# Side-chain changes in a nanobody designed against CutA

The starting design was a 118-residue nanobody (VHH) that took up no well-defined position on its modelled target, the divalent-cation tolerance protein CutA from Sphingomonadales. Every structure and every effect on binding described here came from computation, not measurement.

Target sequence: MSGIALVYTVFPNEESAKAAVKSALHDGFAACANIMAPCTSYYEWQGELQETIEVPVLIKTTSARADKLIERIERMHPYEVPAIVSWPVVRAPAAFARWVNEQTDI

Starting nanobody: QVQLQESGGGLVQAGGSLRLSCAASGTVDSIYYTGWYRQAPGKERELVAGITSRGNTNYADSVKSRFTISRDNAKNTVYLQMNSLKPEDTAVYYCAAYLGLPRSPGYWGQGTQVTVSS

In silico complex, binder last:
Amino acid sequence: MSGIALVYTVFPNEESAKAAVKSALHDGFAACANIMAPCTSYYEWQGELQETIEVPVLIKTTSARADKLIERIERMHPYEVPAIVSWPVVRAPAAFARWVNEQTDI
Amino acid sequence: QVQLQESGGGLVQAGGSLRLSCAASGTVDSIYYTGWYRQAPGKERELVAGITSRGNTNYADSVKSRFTISRDNAKNTVYLQMNSLKPEDTAVYYCAAYLGLPRSPGYWGQGTQVTVSS
């Protein structure tokens, strides 16, 4: 295990995504993030397929910080039950893993 | 559906105060989150502050301690109290609402101009 974790979520607009990412970076809960191109999201609600446009965000942090990062993103999220998930990173270059630790050790 | 109407914008001198209002009508009981956003000329729109139906708030770093978001459930109105205004706060301010579960499209107001003179 590299000691790195990814956190993934989607936002309804880029403005909310940027606000959450900047807040998390400012407080040292994350080292960096990607705000990706809008995607088409599908889900069922009350028996009907829904289609919407969302903004995916992938955030790089440490395993130690992942819970605090998730808590911060949840607090800033416009959705009541946002899709926020995390998974561990098995392998990364040592220099990158060290850099991520340094950015989140504040 | 939800309709939002902003008010309270205007011209103010630096160091002054304004209170913006975002009045909601329609299916207002469905609203979970209301956010204030702003867009200055030539700049990207940014989130300024947000509030949930449970009272949880968040703020952009640039406005922390100067701006306060609040909600009056009886009037279905969200307020943005803006103190210690700076010329950099000059922008069109928009409110947007998001409904509860599941995911929601954003319902946006028309915007209100705030101009802060030096």

Residues are numbered sequentially along each chain, not by an antibody scheme. Each variant was built on the current lead, the best design up to that point, and compared with it.

## N56D and S104W

Carrying N56D and S104W, the nanobody was predicted to bind more strongly than the starting design, and it became the current lead. It now had a defined position, with D56 in CDR2 against target R75 and W104 in CDR3 grazing target Y43 and Y79. An acid beside an arginine is a plausible anchor, but the two contributions could not be separated.

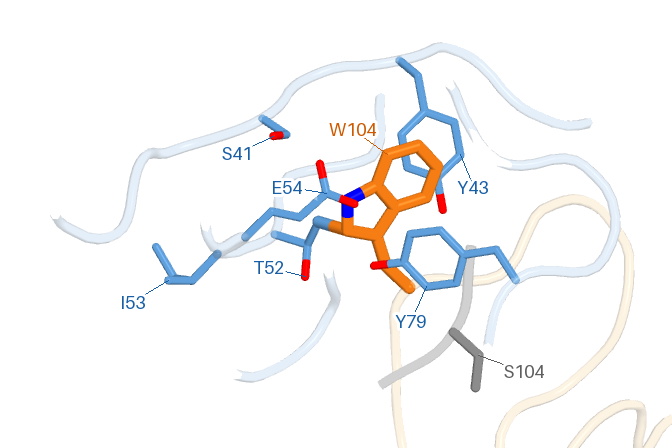
S104W near target Y43, T52, E54 and Y79, with the old side chain in gray, the new one in orange and target residues in blue. Throughout, dashed lines are the polar contacts of just the one model drawn; the description keeps to bonds found in a majority of the models.

## Y98V

Calculations indicated that Y98V disfavored complex formation, so it was dropped. In CDR3, Y98 had rested on target P12 and P78 and hydrogen-bonded to target N13. With valine, the nanobody had no reliable placement. Aromatic rings stack well on prolines, and valine probably fell short in both reach and hydrogen bonding.

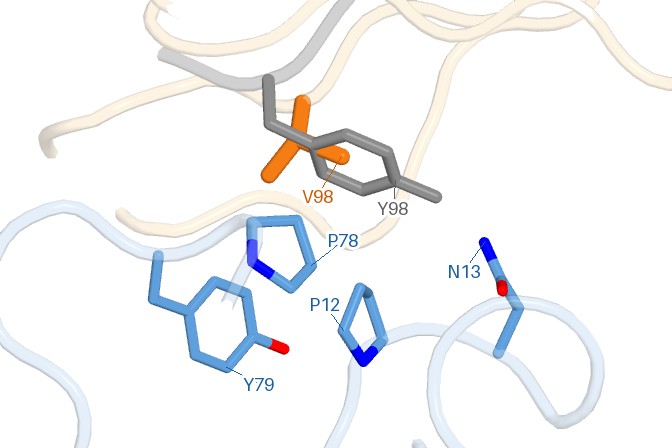
Y98V with target P12, N13, P78 and Y79.

## P102I and W104L

With P102I and W104L applied, predicted binding went down, and the current lead stood. P102 in CDR3 had lain against target W45, while W104 only brushed target Y43 and Y79. The variant's position was uncertain. Losing proline may have loosened the loop and its fit to the tryptophan, although the pairing left the cause open.

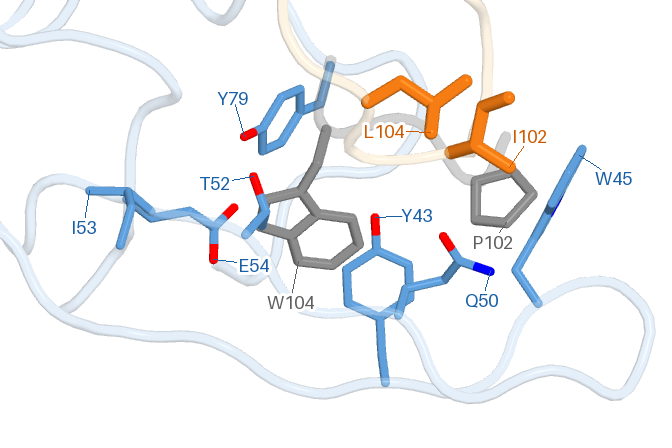
P102I and W104L near target Y43, W45 and Y79.

## Y32K

Y32K sharply reduced the modelled affinity and was rejected. Y32 in CDR1 had covered target P78, Y79 and E80, and without it no dependable binding arrangement emerged. Lysine might in principle pair with the glutamate, but this loop apparently needed a broad ring more than a positive charge.

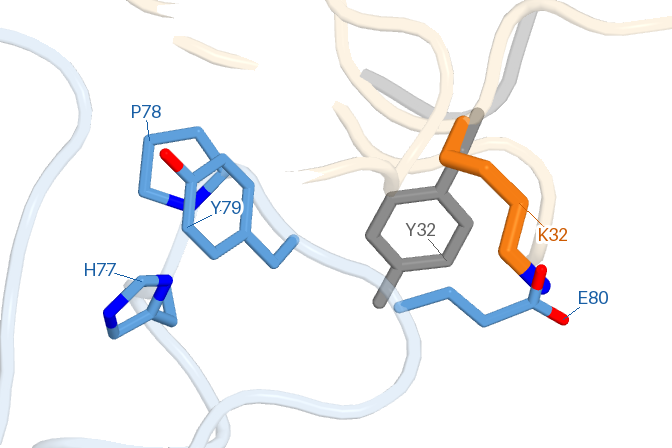
Y32K, laid onto the earlier design's pose, with target H77, P78, Y79 and E80.

## R103W

For predicted binding, R103W was very harmful, and arginine stayed. R103 in CDR3 had made only light contact with target Y43 and Y79, which did not explain so large a loss. The variant no longer settled on the target, perhaps because the rigid indole fitted poorly where a flexible, charged chain had been.

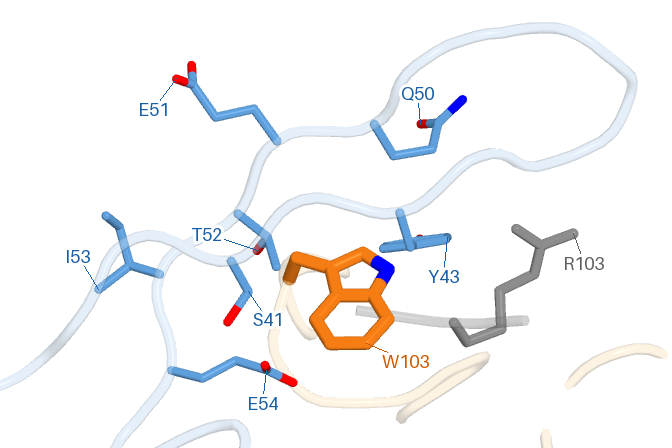
R103W, laid onto the earlier design's pose, near target Y43, Q50, T52 and E54.

## Y98S and P102E

Carrying Y98S and P102E, the nanobody was expected to be a far weaker binder, and neither change was kept. The pair removed the ring that met target P12, N13 and P78 and the proline that met target W45, leaving the complex poorly defined. Small or charged polar groups probably made poor substitutes on these largely nonpolar surfaces.

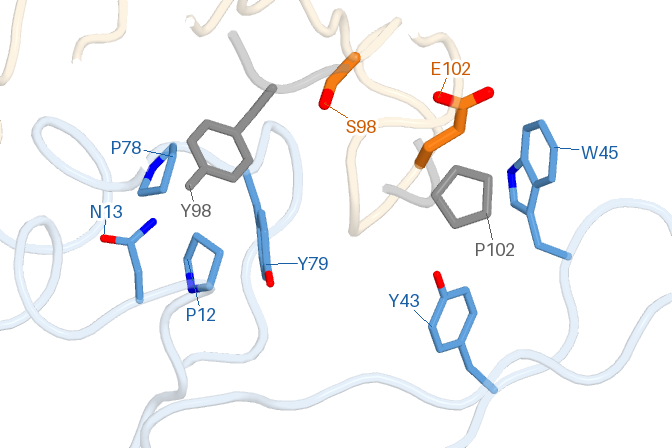
Y98S and P102E with target P12, N13, W45 and P78.

## Y98P and P102H

Calculations indicated that Y98P with P102H strongly disfavored the complex, and the pair was discarded. The same two contact points were altered, and again no clear position remained. Proline could not supply the hydrogen bond to target N13, and moving a proline within CDR3 may have reshaped the loop. Neither change could be blamed alone.

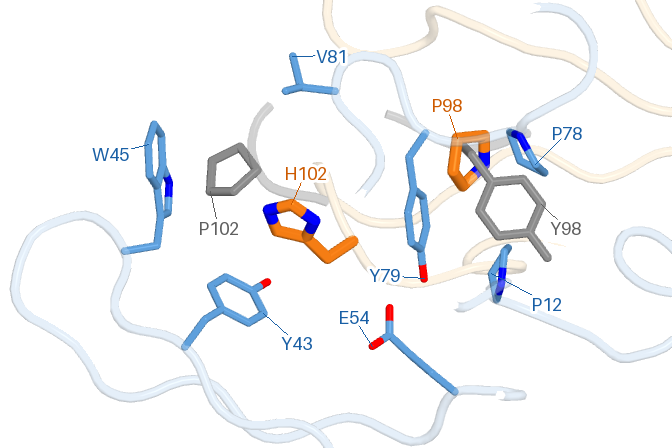
Y98P and P102H, laid onto the earlier design's pose, near target P12, W45, P78 and Y79.

## L101I and R103K

When L101I and R103K were applied, predicted binding fell steeply, so the current lead was retained. In CDR3, L101 had only skimmed target W45, and R103 target Y43 and Y79, yet these conservative changes left the placement unresolved. The contacts did not account for this. Isoleucine's branching near the backbone or the loss of arginine's flat guanidinium group could have mattered.

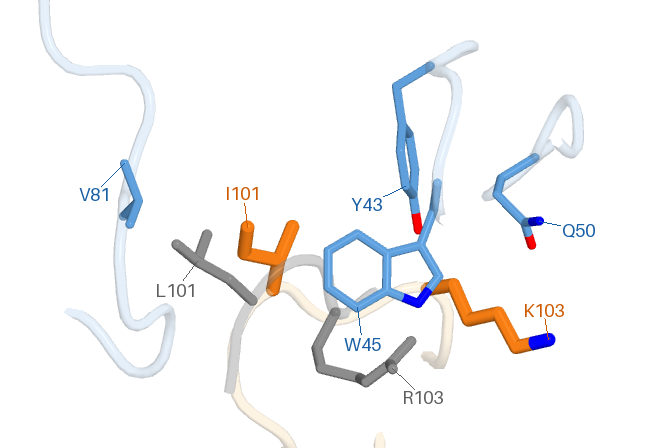
L101I and R103K with target Y43, W45, Q50 and V81.

## T52N

In the modelled complex, T52N was an affinity-enhancing change, and it was carried forward. The nanobody's T52, in CDR2, had hardly reached target R75, whereas asparagine hydrogen-bonded to that residue's backbone. Its slightly longer side chain probably turned a glancing contact into a specific one.

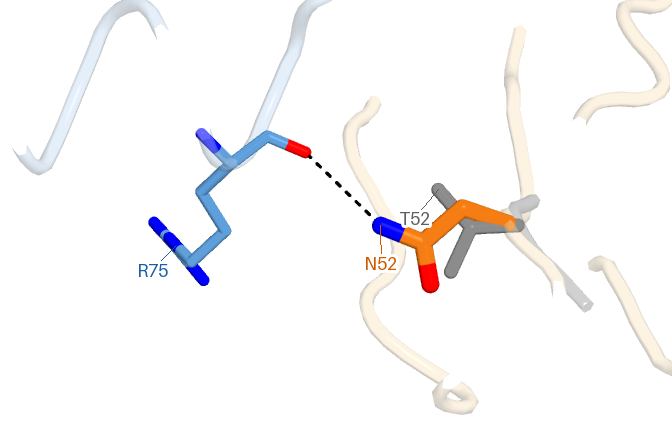
T52N beside target R75.

## W104L

For predicted binding, W104L on its own was beneficial, and it joined the current lead. Tryptophan had grazed target P12, Y43 and Y79, while leucine grazed only Y43, so the bulky ring had apparently contributed little. This also cast suspicion on P102I in the earlier pair, though that comparison preceded T52N.

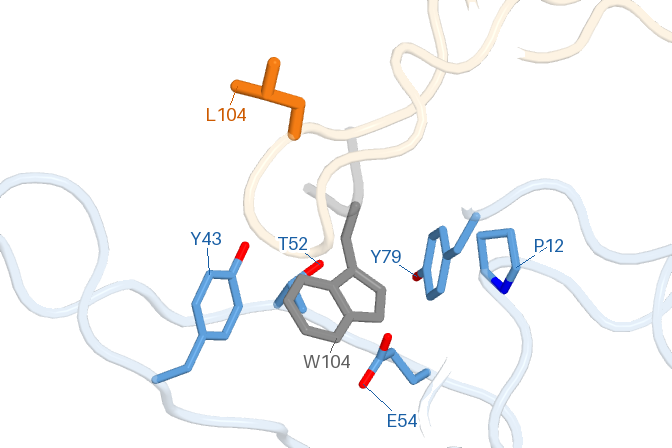
W104L with target P12, Y43, T52, E54 and Y79.

## V28T and L101R

Carrying V28T and L101R, the nanobody was predicted to be a stronger binder, and both changes were adopted. Position 28 in CDR1 made no lasting target contact with either side chain. L101 by now lay against target W45, and arginine did likewise, while framework L47 lost its contact with target E15. A cation against an aromatic ring can be favorable, but the contacts did not clearly explain the gain.

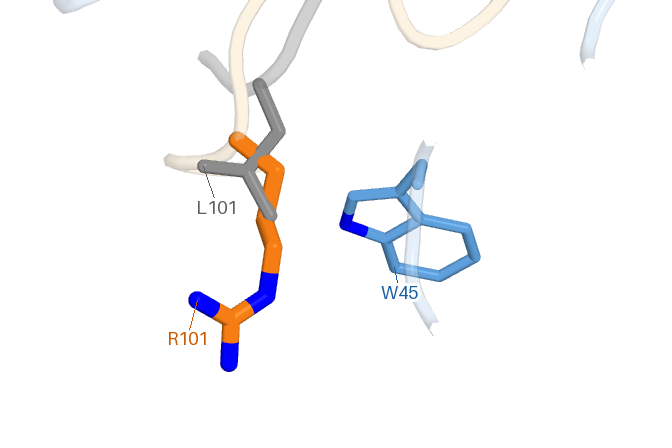
L101R beside target W45.

## D56Q and R103M

Calculations indicated that D56Q with R103M disfavored binding, and both were set aside. Q56 still touched target R75 but lacked aspartate's salt bridge. In the current lead, R103 lay against target Y43 and Y79, hydrogen-bonded to Y43 through its backbone and formed a salt bridge with target E54. Methionine kept only the packing on Y43. Lost charge pairing at either site could have contributed.

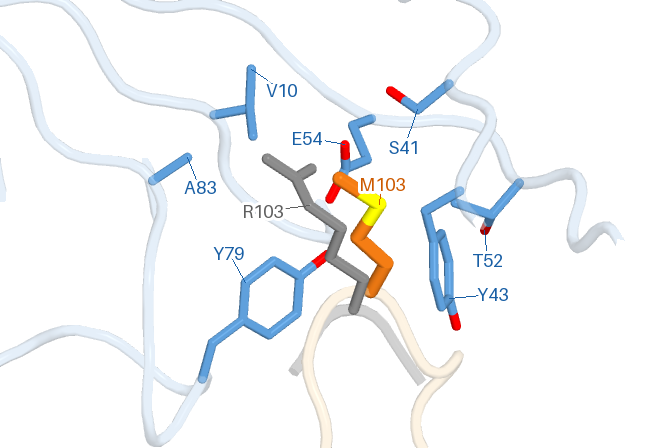
R103M near target Y43, E54, Y79 and A83.

## D56A

With D56A applied, predicted binding went down, so aspartate remained. Alanine still touched target R75 but could not form the salt bridge, and a new contact between the nanobody's D61 and target H26 did not compensate. As a single change, this was the clearest sign that an acid suited position 56.

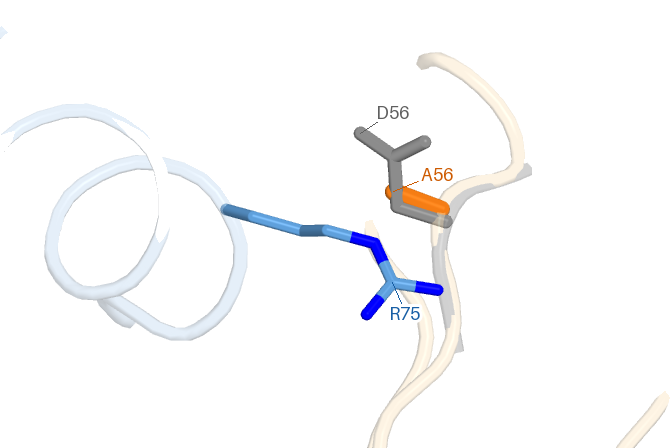
D56A beside target R75.

## N58Y and R101N

The N58Y and R101N pair greatly reduced the computed affinity and was not adopted. In CDR2, N58 had touched target M76, and tyrosine reached target S23 as well. N101 stayed on target W45 and added packing and a hydrogen bond with target Y43.

Elsewhere, the nanobody's E44 and R54 gained salt bridges to target K22 and E74, and its D61 a hydrogen bond to target H26. However, its Y32 came off target P78, its Y37 lost a hydrogen bond to target S16, and its R45 left target E15. The nanobody seemed to have shifted, trading established contacts for less useful ones.

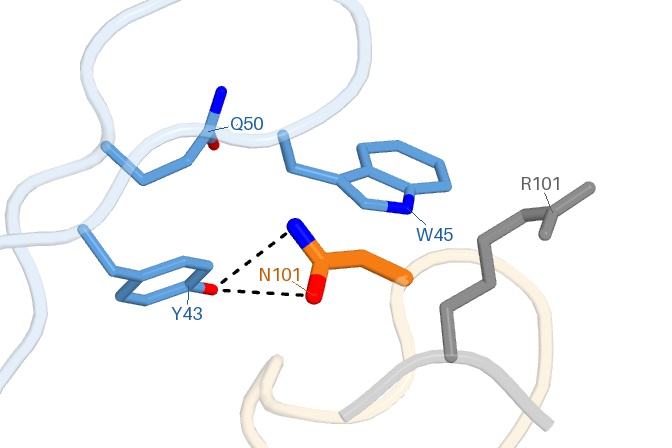
R101N with target Y43, W45 and Q50.

## Y33H, G100K, R101E and L104G

For predicted binding, Y33H, G100K, R101E and L104G together were beneficial, and the variant became the current lead. In CDR1, H33 kept tyrosine's contact with target P78 but not with target H77. In CDR3, K100 lay against the oppositely charged target E80, which glycine had only approached. E101 stayed on target W45 despite the charge reversal. G104 brushed target P12, T52 and Y79, where leucine had brushed Y43 and Y79.

In the framework, Y37 moved its hydrogen bond from target S16 to N13, and L47 settled on target E15 and S16. The fit may have improved broadly, and no single change could take the credit.

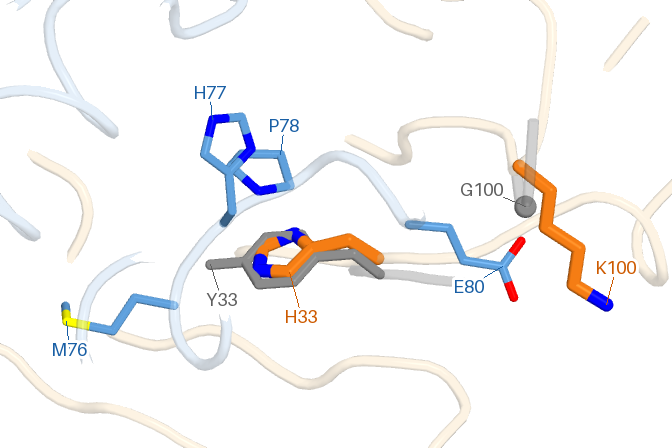
Y33H and G100K with target M76, H77, P78 and E80.

## Y32Q and R103T

Carrying Y32Q and R103T, the nanobody was expected to bind far more weakly, and the current lead was kept. Y32 had spanned target P78, Y79 and E80, and R103 had rested on target Y43 and Y79 with a backbone hydrogen bond to Y43. The variant had no trustworthy placement, consistent with the earlier single changes at both positions.

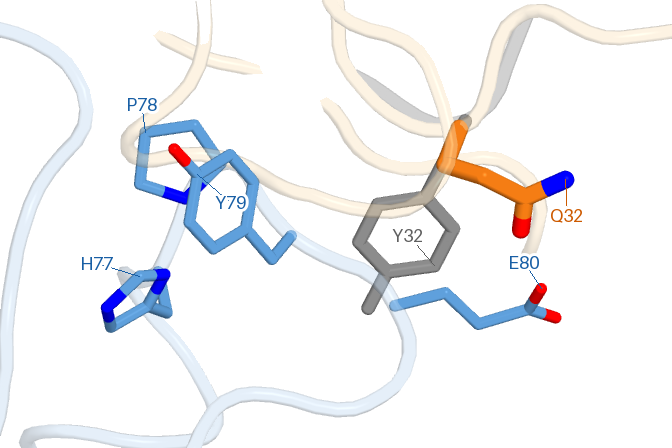
Y32Q, laid onto the earlier design's pose, with target H77, P78, Y79 and E80.

## The resulting design

The best design differed from the start by V28T, Y33H, T52N, N56D, G100K, L101E and S104G. It was predicted to bind far better, with a confidently modelled interface.

Final nanobody: QVQLQESGGGLVQAGGSLRLSCAASGTTDSIYHTGWYRQAPGKERELVAGINSRGDTNYADSVKSRFTISRDNAKNTVYLQMNSLKPEDTAVYYCAAYLKEPRGPGYWGQGTQVTVSS

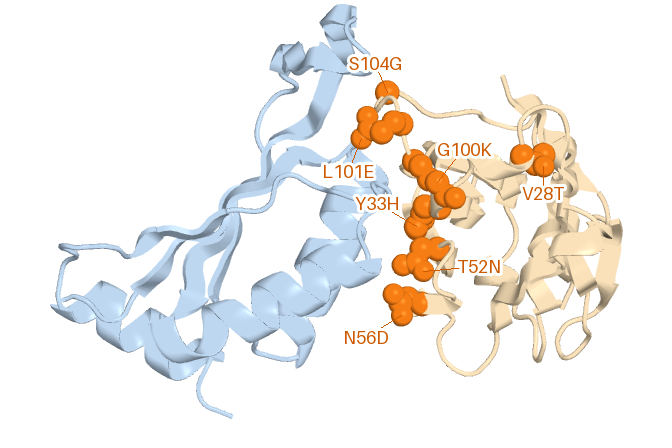
The whole final complex, with the target in pale blue, the nanobody in pale orange and side chains that differ from the start as orange spheres.

## What the predictions favored against CutA

The predictions favored aromatic rings on the target's proline-bearing loops: nanobody Y32 across target P78, Y79 and E80, and Y98 on target P12 and P78 with a hydrogen bond to N13. At the target's aromatic strand residues, they favored nanobody R103 against Y43 and P102 against W45, although the proline was only ever changed alongside another residue.

Around target R75, the preference was for aspartate at nanobody position 56 and asparagine at 52, although their salt bridge and hydrogen bond were not evident in the final model. There, D56 still lay against R75, the backbone of nanobody T57 hydrogen-bonded to it, and N58 touched target M76. The framework also took part, with Y37, R45 and L47 around target E15, and with salt bridges from R45 to target E15 and from E44 to target K18.

Other positions were more permissive. Nanobody position 101 met target W45 with leucine, arginine or glutamate, position 104 needed no bulk, and lysine at 100 plausibly complemented target E80. The predictions argued against replacing Y32, Y98, P102 or R103, against neutralizing D56, and against trusting added contacts when established ones were lost in exchange.